Interviewer: What is the starting design, and how does it sit on its target?

Designer: It is an 87-residue minibinder against an SgcJ/EcaC family oxidoreductase from Actinomycetes, possibly a single domain of it. All structures and outcomes here are computed, and none is measured.

Interviewer: So the target reads: MTDQIEQLVADAVEVQADVDALMALHTADTVIVNVAGRRLLGRESFREAMAAAMATPLADVRTDVEIDDVTRPGPDVAIVSCTKRIYASGSDSPESEAFLTYVVVDEGGQWRIALAQTTPQANG

And the starting binder reads: MKLINEFFSLISKEEFRAFIKLLIDFVINDWSKAKNDEEKRKVVKKFIEKVIDLFKKLGNKNPKKIKKLLESMTLDEWEILADIQLQ

A model of the two together, with the target as the first chain:
């Protein structure tokens, strides 16, 4: 149960450069908000943006996600509060750190990402 | 897309790392706050100057070519760069 939710987050990190595999982890109406406030509505809009980014050497930027908390507002819904870090290729310290909030839903026995929102951390 | 890949083909690993660090700060503090294409072009112009100054300090041998490439990129290409780590 919580293991499935944690596995979903780990899978998203593992397949982040495989556009089709990544999209399979999202609901059709998923919402993505990046750290700059750009909002992508729907899995196909997200697919287009990721395909463009993955066609450049920016694909070599590595992302790490740490789960800080999981809450359950309902039996088929979880909010996953994460810390997201990015690394340039060959770096052992993160270039950036931000909060990543997921809303994940159970779609017929398969957990999927309904929202992924990255927010800059307050200075401190 | 073609200009983005050409740019990255001309820079070293050290320059790439420095660029990523500058890009993240730029996206959060400047790009995200630009209200229209005119303001986006203004913040991009300033950002390019910062990148070229840094690359010169790192010993880049052809900063004029790098500058021309970055100046030739469209706002759509800059949007791709702005989406890098969030997707």
């Amino acid at each position: 149960m919580t293991d499935q939710i944690e596995q979903l987050v780990a899978d998203a990190v593992e397949v982040q450069a495989d556009v089709d595999a990544l999209m399979a982890l999202h609901t059709a109406d998923t919402v993505i908000v990046n750290v700059a406030g750009r909002r992508l509505l729907g899995r196909e809009s997200f697919r287009e943006a990721m395909a463009a980014a993955m066609a450049t050497p920016l694909a070599d930027v590595r992302t790490d996600v740490e789960i800080d908390d999981v809450t359950r507002p309902g039996p088929d819904v979880a909010i996953v509060s994460c810390t997201k870090r990015i690394y340039a290729s060959g770096s052992d310290s993160p270039e950036s750190e931000a909060f990543l909030t997921y809303v994940v839903v159970d779609e017929g026995g398969q957990w999927r990402i309904a929202l992924a929102q990255t927010t800059p951390q307050a200075n401190g | 897309m073609k200009l983005i890949n050409e740019f990255f083909s001309l820079i070293s690993k050290e320059e790439f790392r420095a660029f990523i660090k500058l890009l993240i700060d730029f996206v959060i503090n400047d790009w995200s706050k630009a209200k229209n294409d005119e303001e986006k072009r203004k913040v991009v112009k300033k950002f390019i100057e910062k990148v070229i100054d840094l690359f010169k300090k790192l010993g880049n041998k052809n900063p004029k070519k790098i500058k021309k490439l970055l100046e030739s990129m469209t706002l759509d290409e800059w949007e791709i760069l702005a989406d890098i780590q969030l997707q």

Designer: The binder's first helix lies along target residues Ala52 to Leu58, and its second meets target Val35, Ala36, Ile86 and Glu95. Its fifth helix pairs with target Arg38, and its tail reaches target Phe46, Met50 and Lys84.

Interviewer: We begin with Met1 to Ile. The methionine rests on target Ala52 and Ala55. Is the edit predicted to help, or is it a liability?

Designer: Neither; it's about neutral, so Met1 stays. Isoleucine keeps target Ala52 and trades Ala55 for Thr56, apparently an even exchange of hydrophobic contacts.

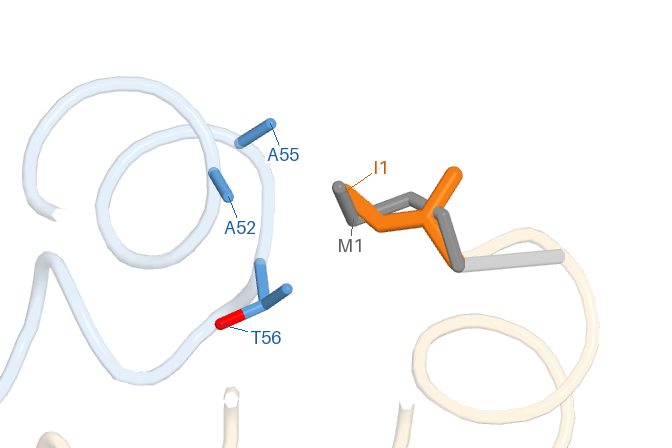
Met1 to Ile beside target Ala52, Ala55 and Thr56, with the old side chain gray, the new one orange and target residues blue. Throughout, dashed lines are the polar contacts of just the one model drawn; the description keeps to bonds found in a majority of the models.

Interviewer: Next come Glu79 to Lys, Ala82 to Lys and Ile84 to Leu. Glu79 forms a salt bridge with target Arg38, Ala82 grazes target Asn34, and Ile84 meets target Leu58. Is the target expected to be held less tightly?

Designer: Yes, less tightly, and the variant has no reliable pose. Added positive charge near target Arg38 may be repelled, but the edits can't be separated.

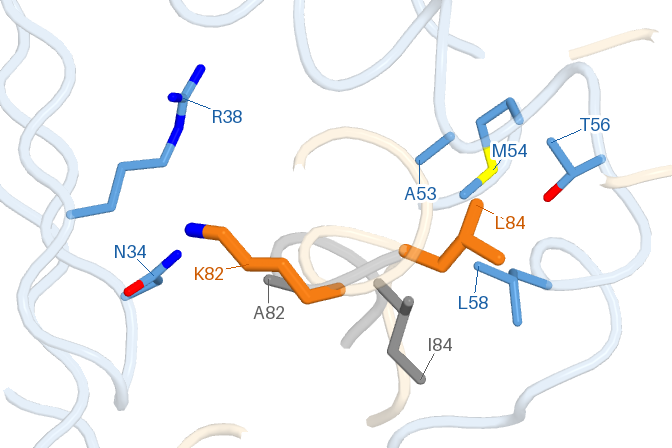
Ile84 to Leu and Ala82 to Lys, laid onto the earlier pose near target Asn34, Arg38 and Leu58.

Interviewer: Arg17 touches target Ala88, and Gln87 touches target Phe46 and Met50. Would Arg17 to Lys with Gln87 to His make predicted binding worse or better?

Designer: Neither, and both are dropped. Lysine keeps the Ala88 contact, while histidine meets target Gln16 and Met50 and forms a backbone hydrogen bond with target Lys84. These similar side chains seem to serve about equally.

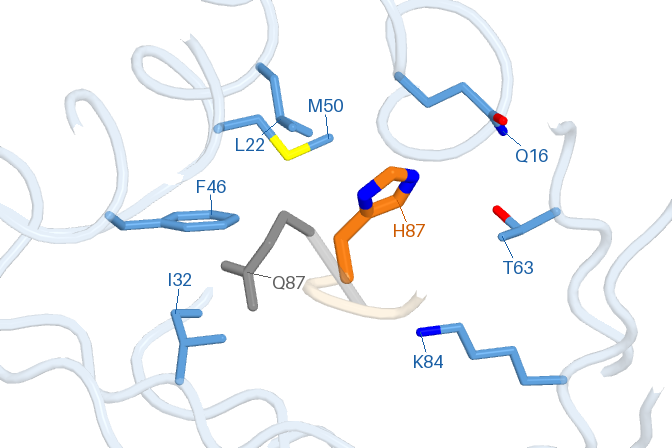
Gln87 to His among target Gln16, Phe46, Met50 and Lys84.

Interviewer: Gln85 leans on target Ile86, and its backbone hydrogen-bonds to target Lys84. True or false: Gln85 to Tyr would outperform the best design so far in predicted binding.

Designer: True, and it carries forward. Tyrosine spreads across target Val35, Lys84, Ile86, Ser96, Ala98 and Thr118, hydrogen-bonding to Ser96 and to the backbone of Ser96 and Glu97. The ring probably fills space while its hydroxyl satisfies polar groups.

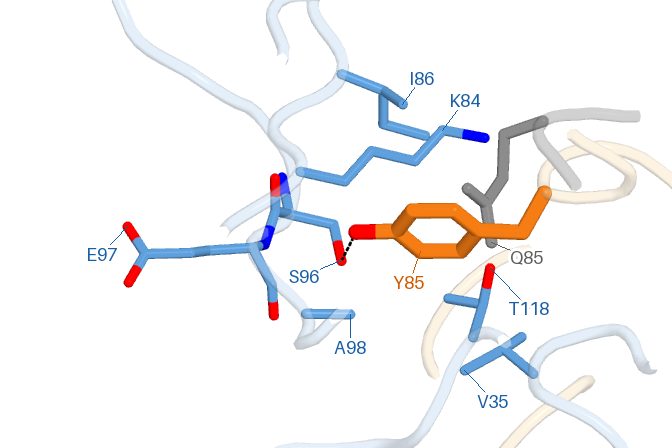
Gln85 to Tyr among target Val35, Lys84, Ile86, Ser96 and Glu97.

Interviewer: The binder's Leu86 now nestles against target Leu40, Phe46, Ala49 and Met50. Up, down or flat: where does Leu86 to Asn send predicted binding?

Designer: Down. Asparagine retains only target Met50. A polar amide is probably a poor filling for this hydrophobic pocket.

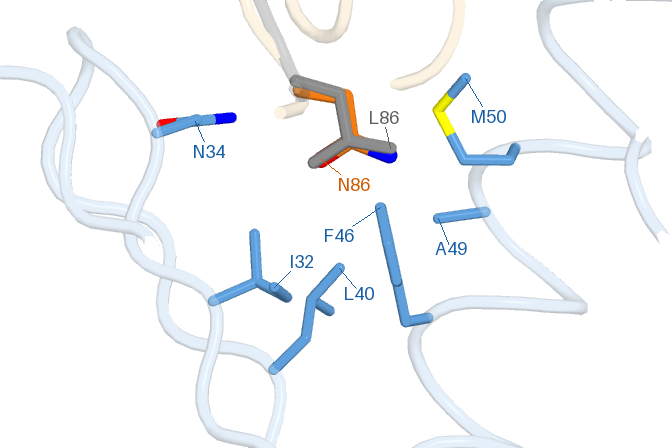
Leu86 to Asn beside target Leu40, Phe46, Ala49 and Met50.

Interviewer: Phe8 sits against target Pro57. Is Phe8 to Leu a predicted improvement or a liability?

Designer: A large liability. Leucine still touches Pro57, but the binder's Asn5 loses its hydrogen bond to the backbone of target Ala55. Aromatic rings stack well on proline and this one may steady the helix, though the contacts hardly explain so big a drop.

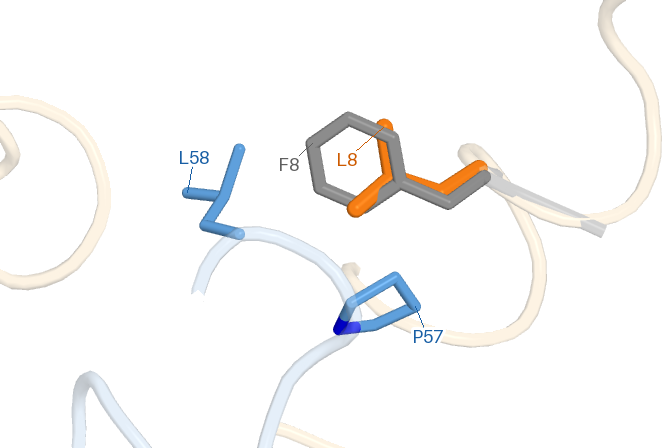
Phe8 to Leu beside target Pro57 and Leu58.

Interviewer: Now Lys13 to Met, Ile80 to Phe and Leu81 to Glu. Ile80 rests on target Ala52, while Lys13 and Leu81 only brush target Ser89 and Leu58, respectively. Does the modelled grip loosen?

Designer: Yes, greatly, and no dependable pose emerges. A ring at 80 might crowd the target's helix, or a charge at 81 might suit its hydrophobic surroundings poorly. Both are guesses.

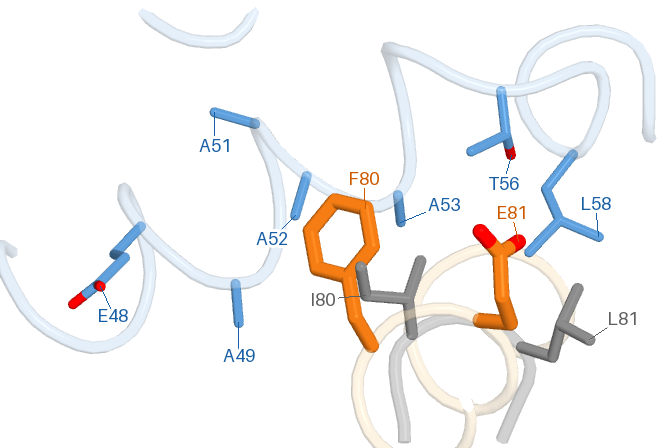
Ile80 to Phe and Leu81 to Glu, laid onto the earlier pose near target Ala52, Thr56 and Leu58.

Interviewer: Take Glu79 to Gly alone, at the salt bridge with target Arg38. Would the prediction be worse or better?

Designer: Worse. Glycine makes no lasting contact with the target. Losing a side chain that reaches Arg38 probably matters, and glycine may also loosen the helix.

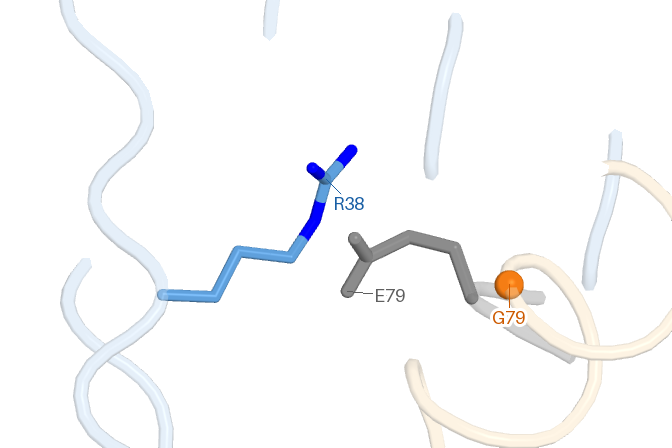
Glu79 to Gly beside target Arg38.

Interviewer: Consider Phe16 to Tyr, Glu79 to Lys and Gln87 to Ile. Phe16 touches target Ala88, Glu79 pairs with target Arg38, and Gln87 meets target Leu22, Phe46 and Lys84. True or false: this is predicted to beat the best design so far.

Designer: False, it would underperform. Tyrosine hydrogen-bonds to the backbone of target Pro57, isoleucine shifts to target Met50, Met54 and Leu58, and lysine finds no steady partner. Losing Arg38 is a plausible cost, though this round doesn't isolate it.

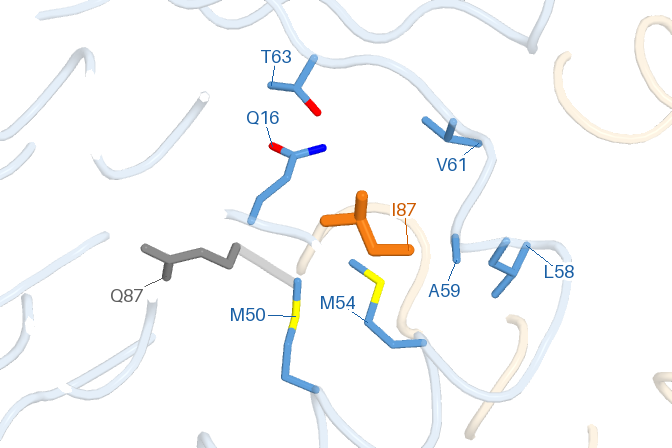
Gln87 to Ile near target Met50, Met54 and Leu58, with the old binder laid onto the new pose.

Interviewer: Arg17 rests on target Ala88, and Leu81 skims target Leu58. With Arg17 to Met and Leu81 to Pro, is predicted binding up, down or flat?

Designer: Sharply down. Methionine only grazes target Ala88 and Ser89, proline still skims Leu58, and the binder's first helix loses contacts near its start. Proline may distort the fifth helix, but either edit could be responsible.

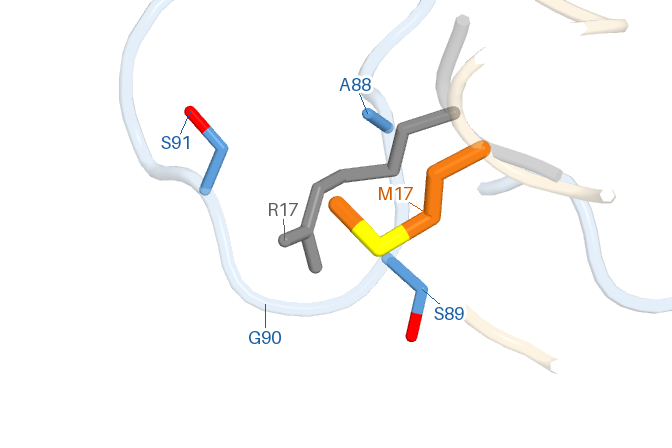
Arg17 to Met beside target Ala88, Ser89, Gly90 and Ser91.

Interviewer: What about Leu81 to Met with Tyr85 to Phe? Leu81 is just within reach of target Leu58, and Tyr85 hydrogen-bonds to target Ser96 and Glu97. A predicted gain or a liability?

Designer: A liability. Methionine settles against target Leu58, but phenylalanine keeps only target Ile86. The missing hydroxyl may have anchored the ring, although the edit at 81 clouds that reading.

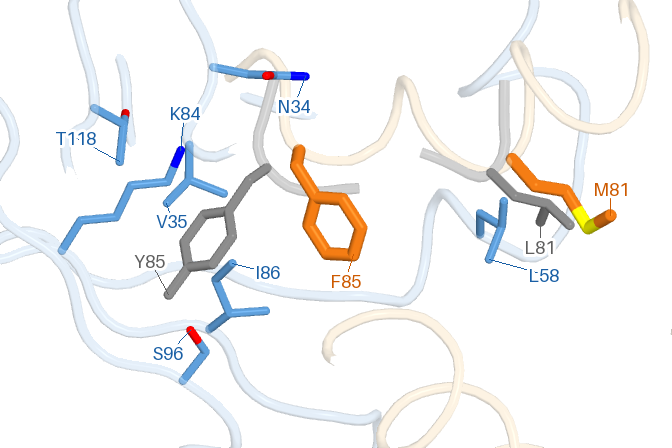
Tyr85 to Phe and Leu81 to Met near target Leu58, Ile86 and Ser96.

Interviewer: Asn5 hydrogen-bonds to the backbone of target Ala55. Is binding expected to be weaker after Asn5 to Gly?

Designer: Yes, weaker. The bond disappears, and the binder's Met1 also slips off Ala55. The amide probably pins this end of the helix to the target.

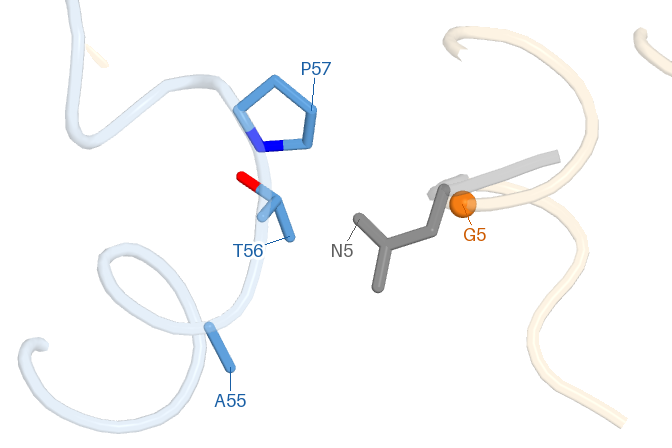
Asn5 to Gly beside target Ala55, Thr56 and Pro57.

Interviewer: Suppose we pair Leu81 to Ala, at the edge of target Leu58, with Leu86 to Glu, in the pocket around target Phe46. Worse or better, as modelled?

Designer: Far worse. Alanine still grazes Leu58, while glutamate keeps target Phe46 and Met50 but loses Leu40 and Ala49. Burying a charge is likely costly, in line with the asparagine result, though shrinking residue 81 may contribute.

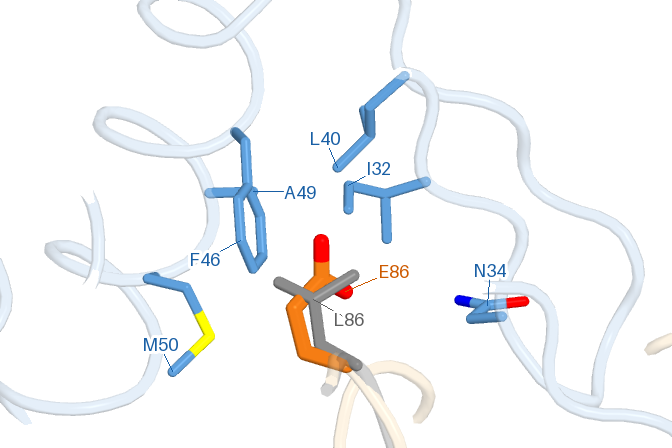
Leu86 to Glu beside target Leu40, Phe46, Ala49 and Met50.

Interviewer: Ser32 touches target Ala36, and Tyr85 lies across target Lys84, Ile86 and Ser96. True or false: Ser32 to Phe with Tyr85 to Arg is predicted to surpass the best design so far.

Designer: False, it falls far short. Phenylalanine adds target Arg38, from which the binder's Glu79 loses its packing. Arginine swings away to target Gln16, Met54, Leu58 and Val61, perhaps repelled by target Lys84. Either change could hurt.

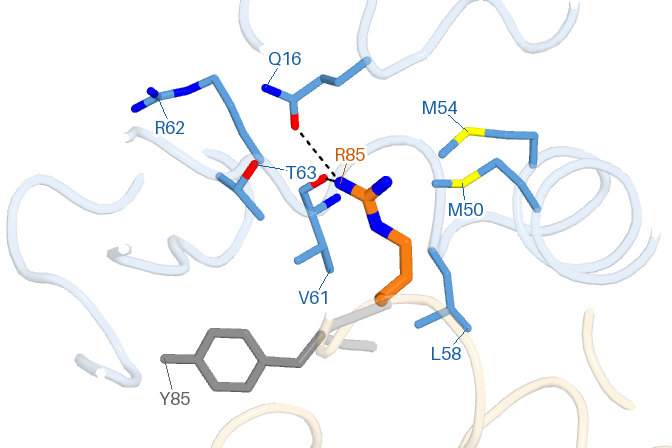
Tyr85 to Arg near target Gln16, Met54, Leu58 and Val61.

Interviewer: Then Met1 to Pro, Ser32 to Gly and Ile84 to Val. Met1 touches target Ala52 and Ala55, Ser32 target Ala36, and Ile84 target Leu58 and Ile86. Is the prediction up, down or flat?

Designer: Up, and all three carry forward. Proline and glycine make only glancing contact, and valine keeps target Leu58. The binder's Ile20 regains target Val61, and Tyr85 gains a backbone hydrogen bond to target Lys84. Smaller residues may ease the fit, but the contacts single none out.

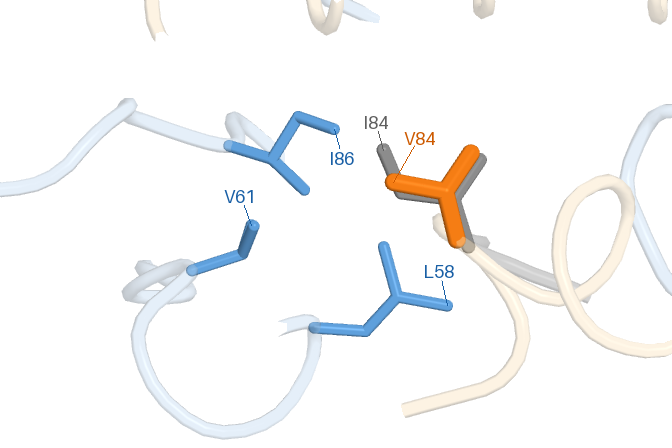
Ile84 to Val beside target Leu58, Val61 and Ile86.

Interviewer: Next are Glu79 to Gln, at the bridge to target Arg38, and Tyr85 to Asp, where the ring covers target Val35, Lys84 and Ile86 and bonds to Ser96. Predicted improvement or liability?

Designer: An improvement, and both are kept. Glutamine still lies against target Arg38, so a charge at 79 seems dispensable. Aspartate forms a salt bridge with target Lys84 and hydrogen-bonds to the backbone of target Val35. That pairing may replace the tyrosine's anchoring, though the credit can't be divided.

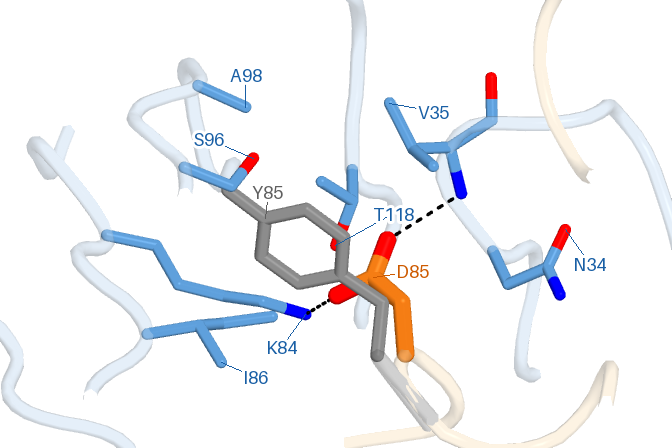
Tyr85 to Asp among target Val35, Lys84, Ile86 and Ser96.

Interviewer: Now Ile4 to Val, Asn5 to Asp and Asp85 to Ala. Ile4 touches target Thr56, Asn5 bonds to target Ala55, and Asp85 to target Lys84 and Val35. Is the target expected to be bound less tightly?

Designer: Yes, less tightly. Valine keeps Thr56, but aspartate at 5 loses the hydrogen bond, and alanine merely rests on target Asn34. Giving up polar anchors at both sites probably explains it.

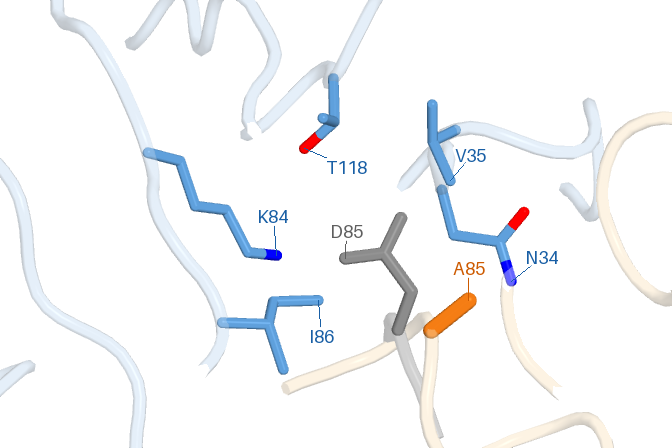
Asp85 to Ala near target Asn34, Val35 and Lys84.

Interviewer: Which design comes out best overall?

Designer: The one carrying Met1 to Pro, Ser32 to Gly, Glu79 to Gln, Ile84 to Val and Tyr85 to Asp, at a position that began as glutamine. It is predicted to bind far better than the start, with a confidently modelled interface. Its sequence is: PKLINEFFSLISKEEFRAFIKLLIDFVINDWGKAKNDEEKRKVVKKFIEKVIDLFKKLGNKNPKKIKKLLESMTLDEWQILADVDLQ

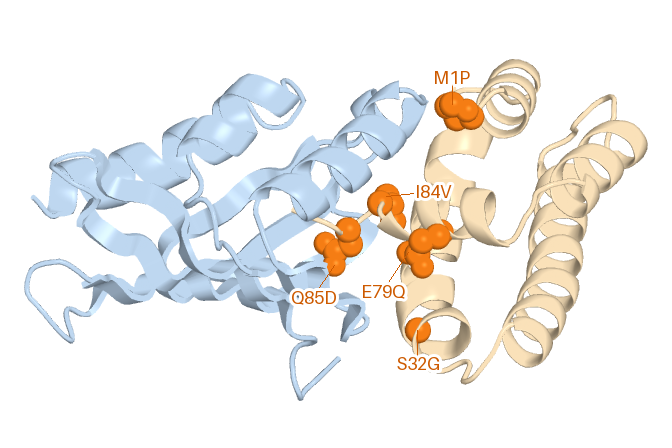
The final complex, with the target pale blue, the binder pale orange and side chains that differ from the start as orange spheres.

Interviewer: What does this target want from a binder?

Designer: The predictions favor a hydrophobic side chain at binder position 86, in the pocket of target Leu40, Phe46, Ala49 and Met50. At 85 they favor a polar anchor, either aspartate against target Lys84 or tyrosine reaching target Ser96. The first helix does best with an aromatic ring at 8 on target Pro57 and asparagine at 5 bonding to target Ala55. Glutamine or glutamate at 79 should reach target Arg38, alongside the binder's Asp83, and valine at 84 fits target Leu58.

They disfavor asparagine at 86, leucine at 8, and glycine at 5 or 79. With less certainty, because these came with other edits, avoid lysine at 79, glutamate at 86, arginine, phenylalanine or alanine at 85, and replacing Leu81.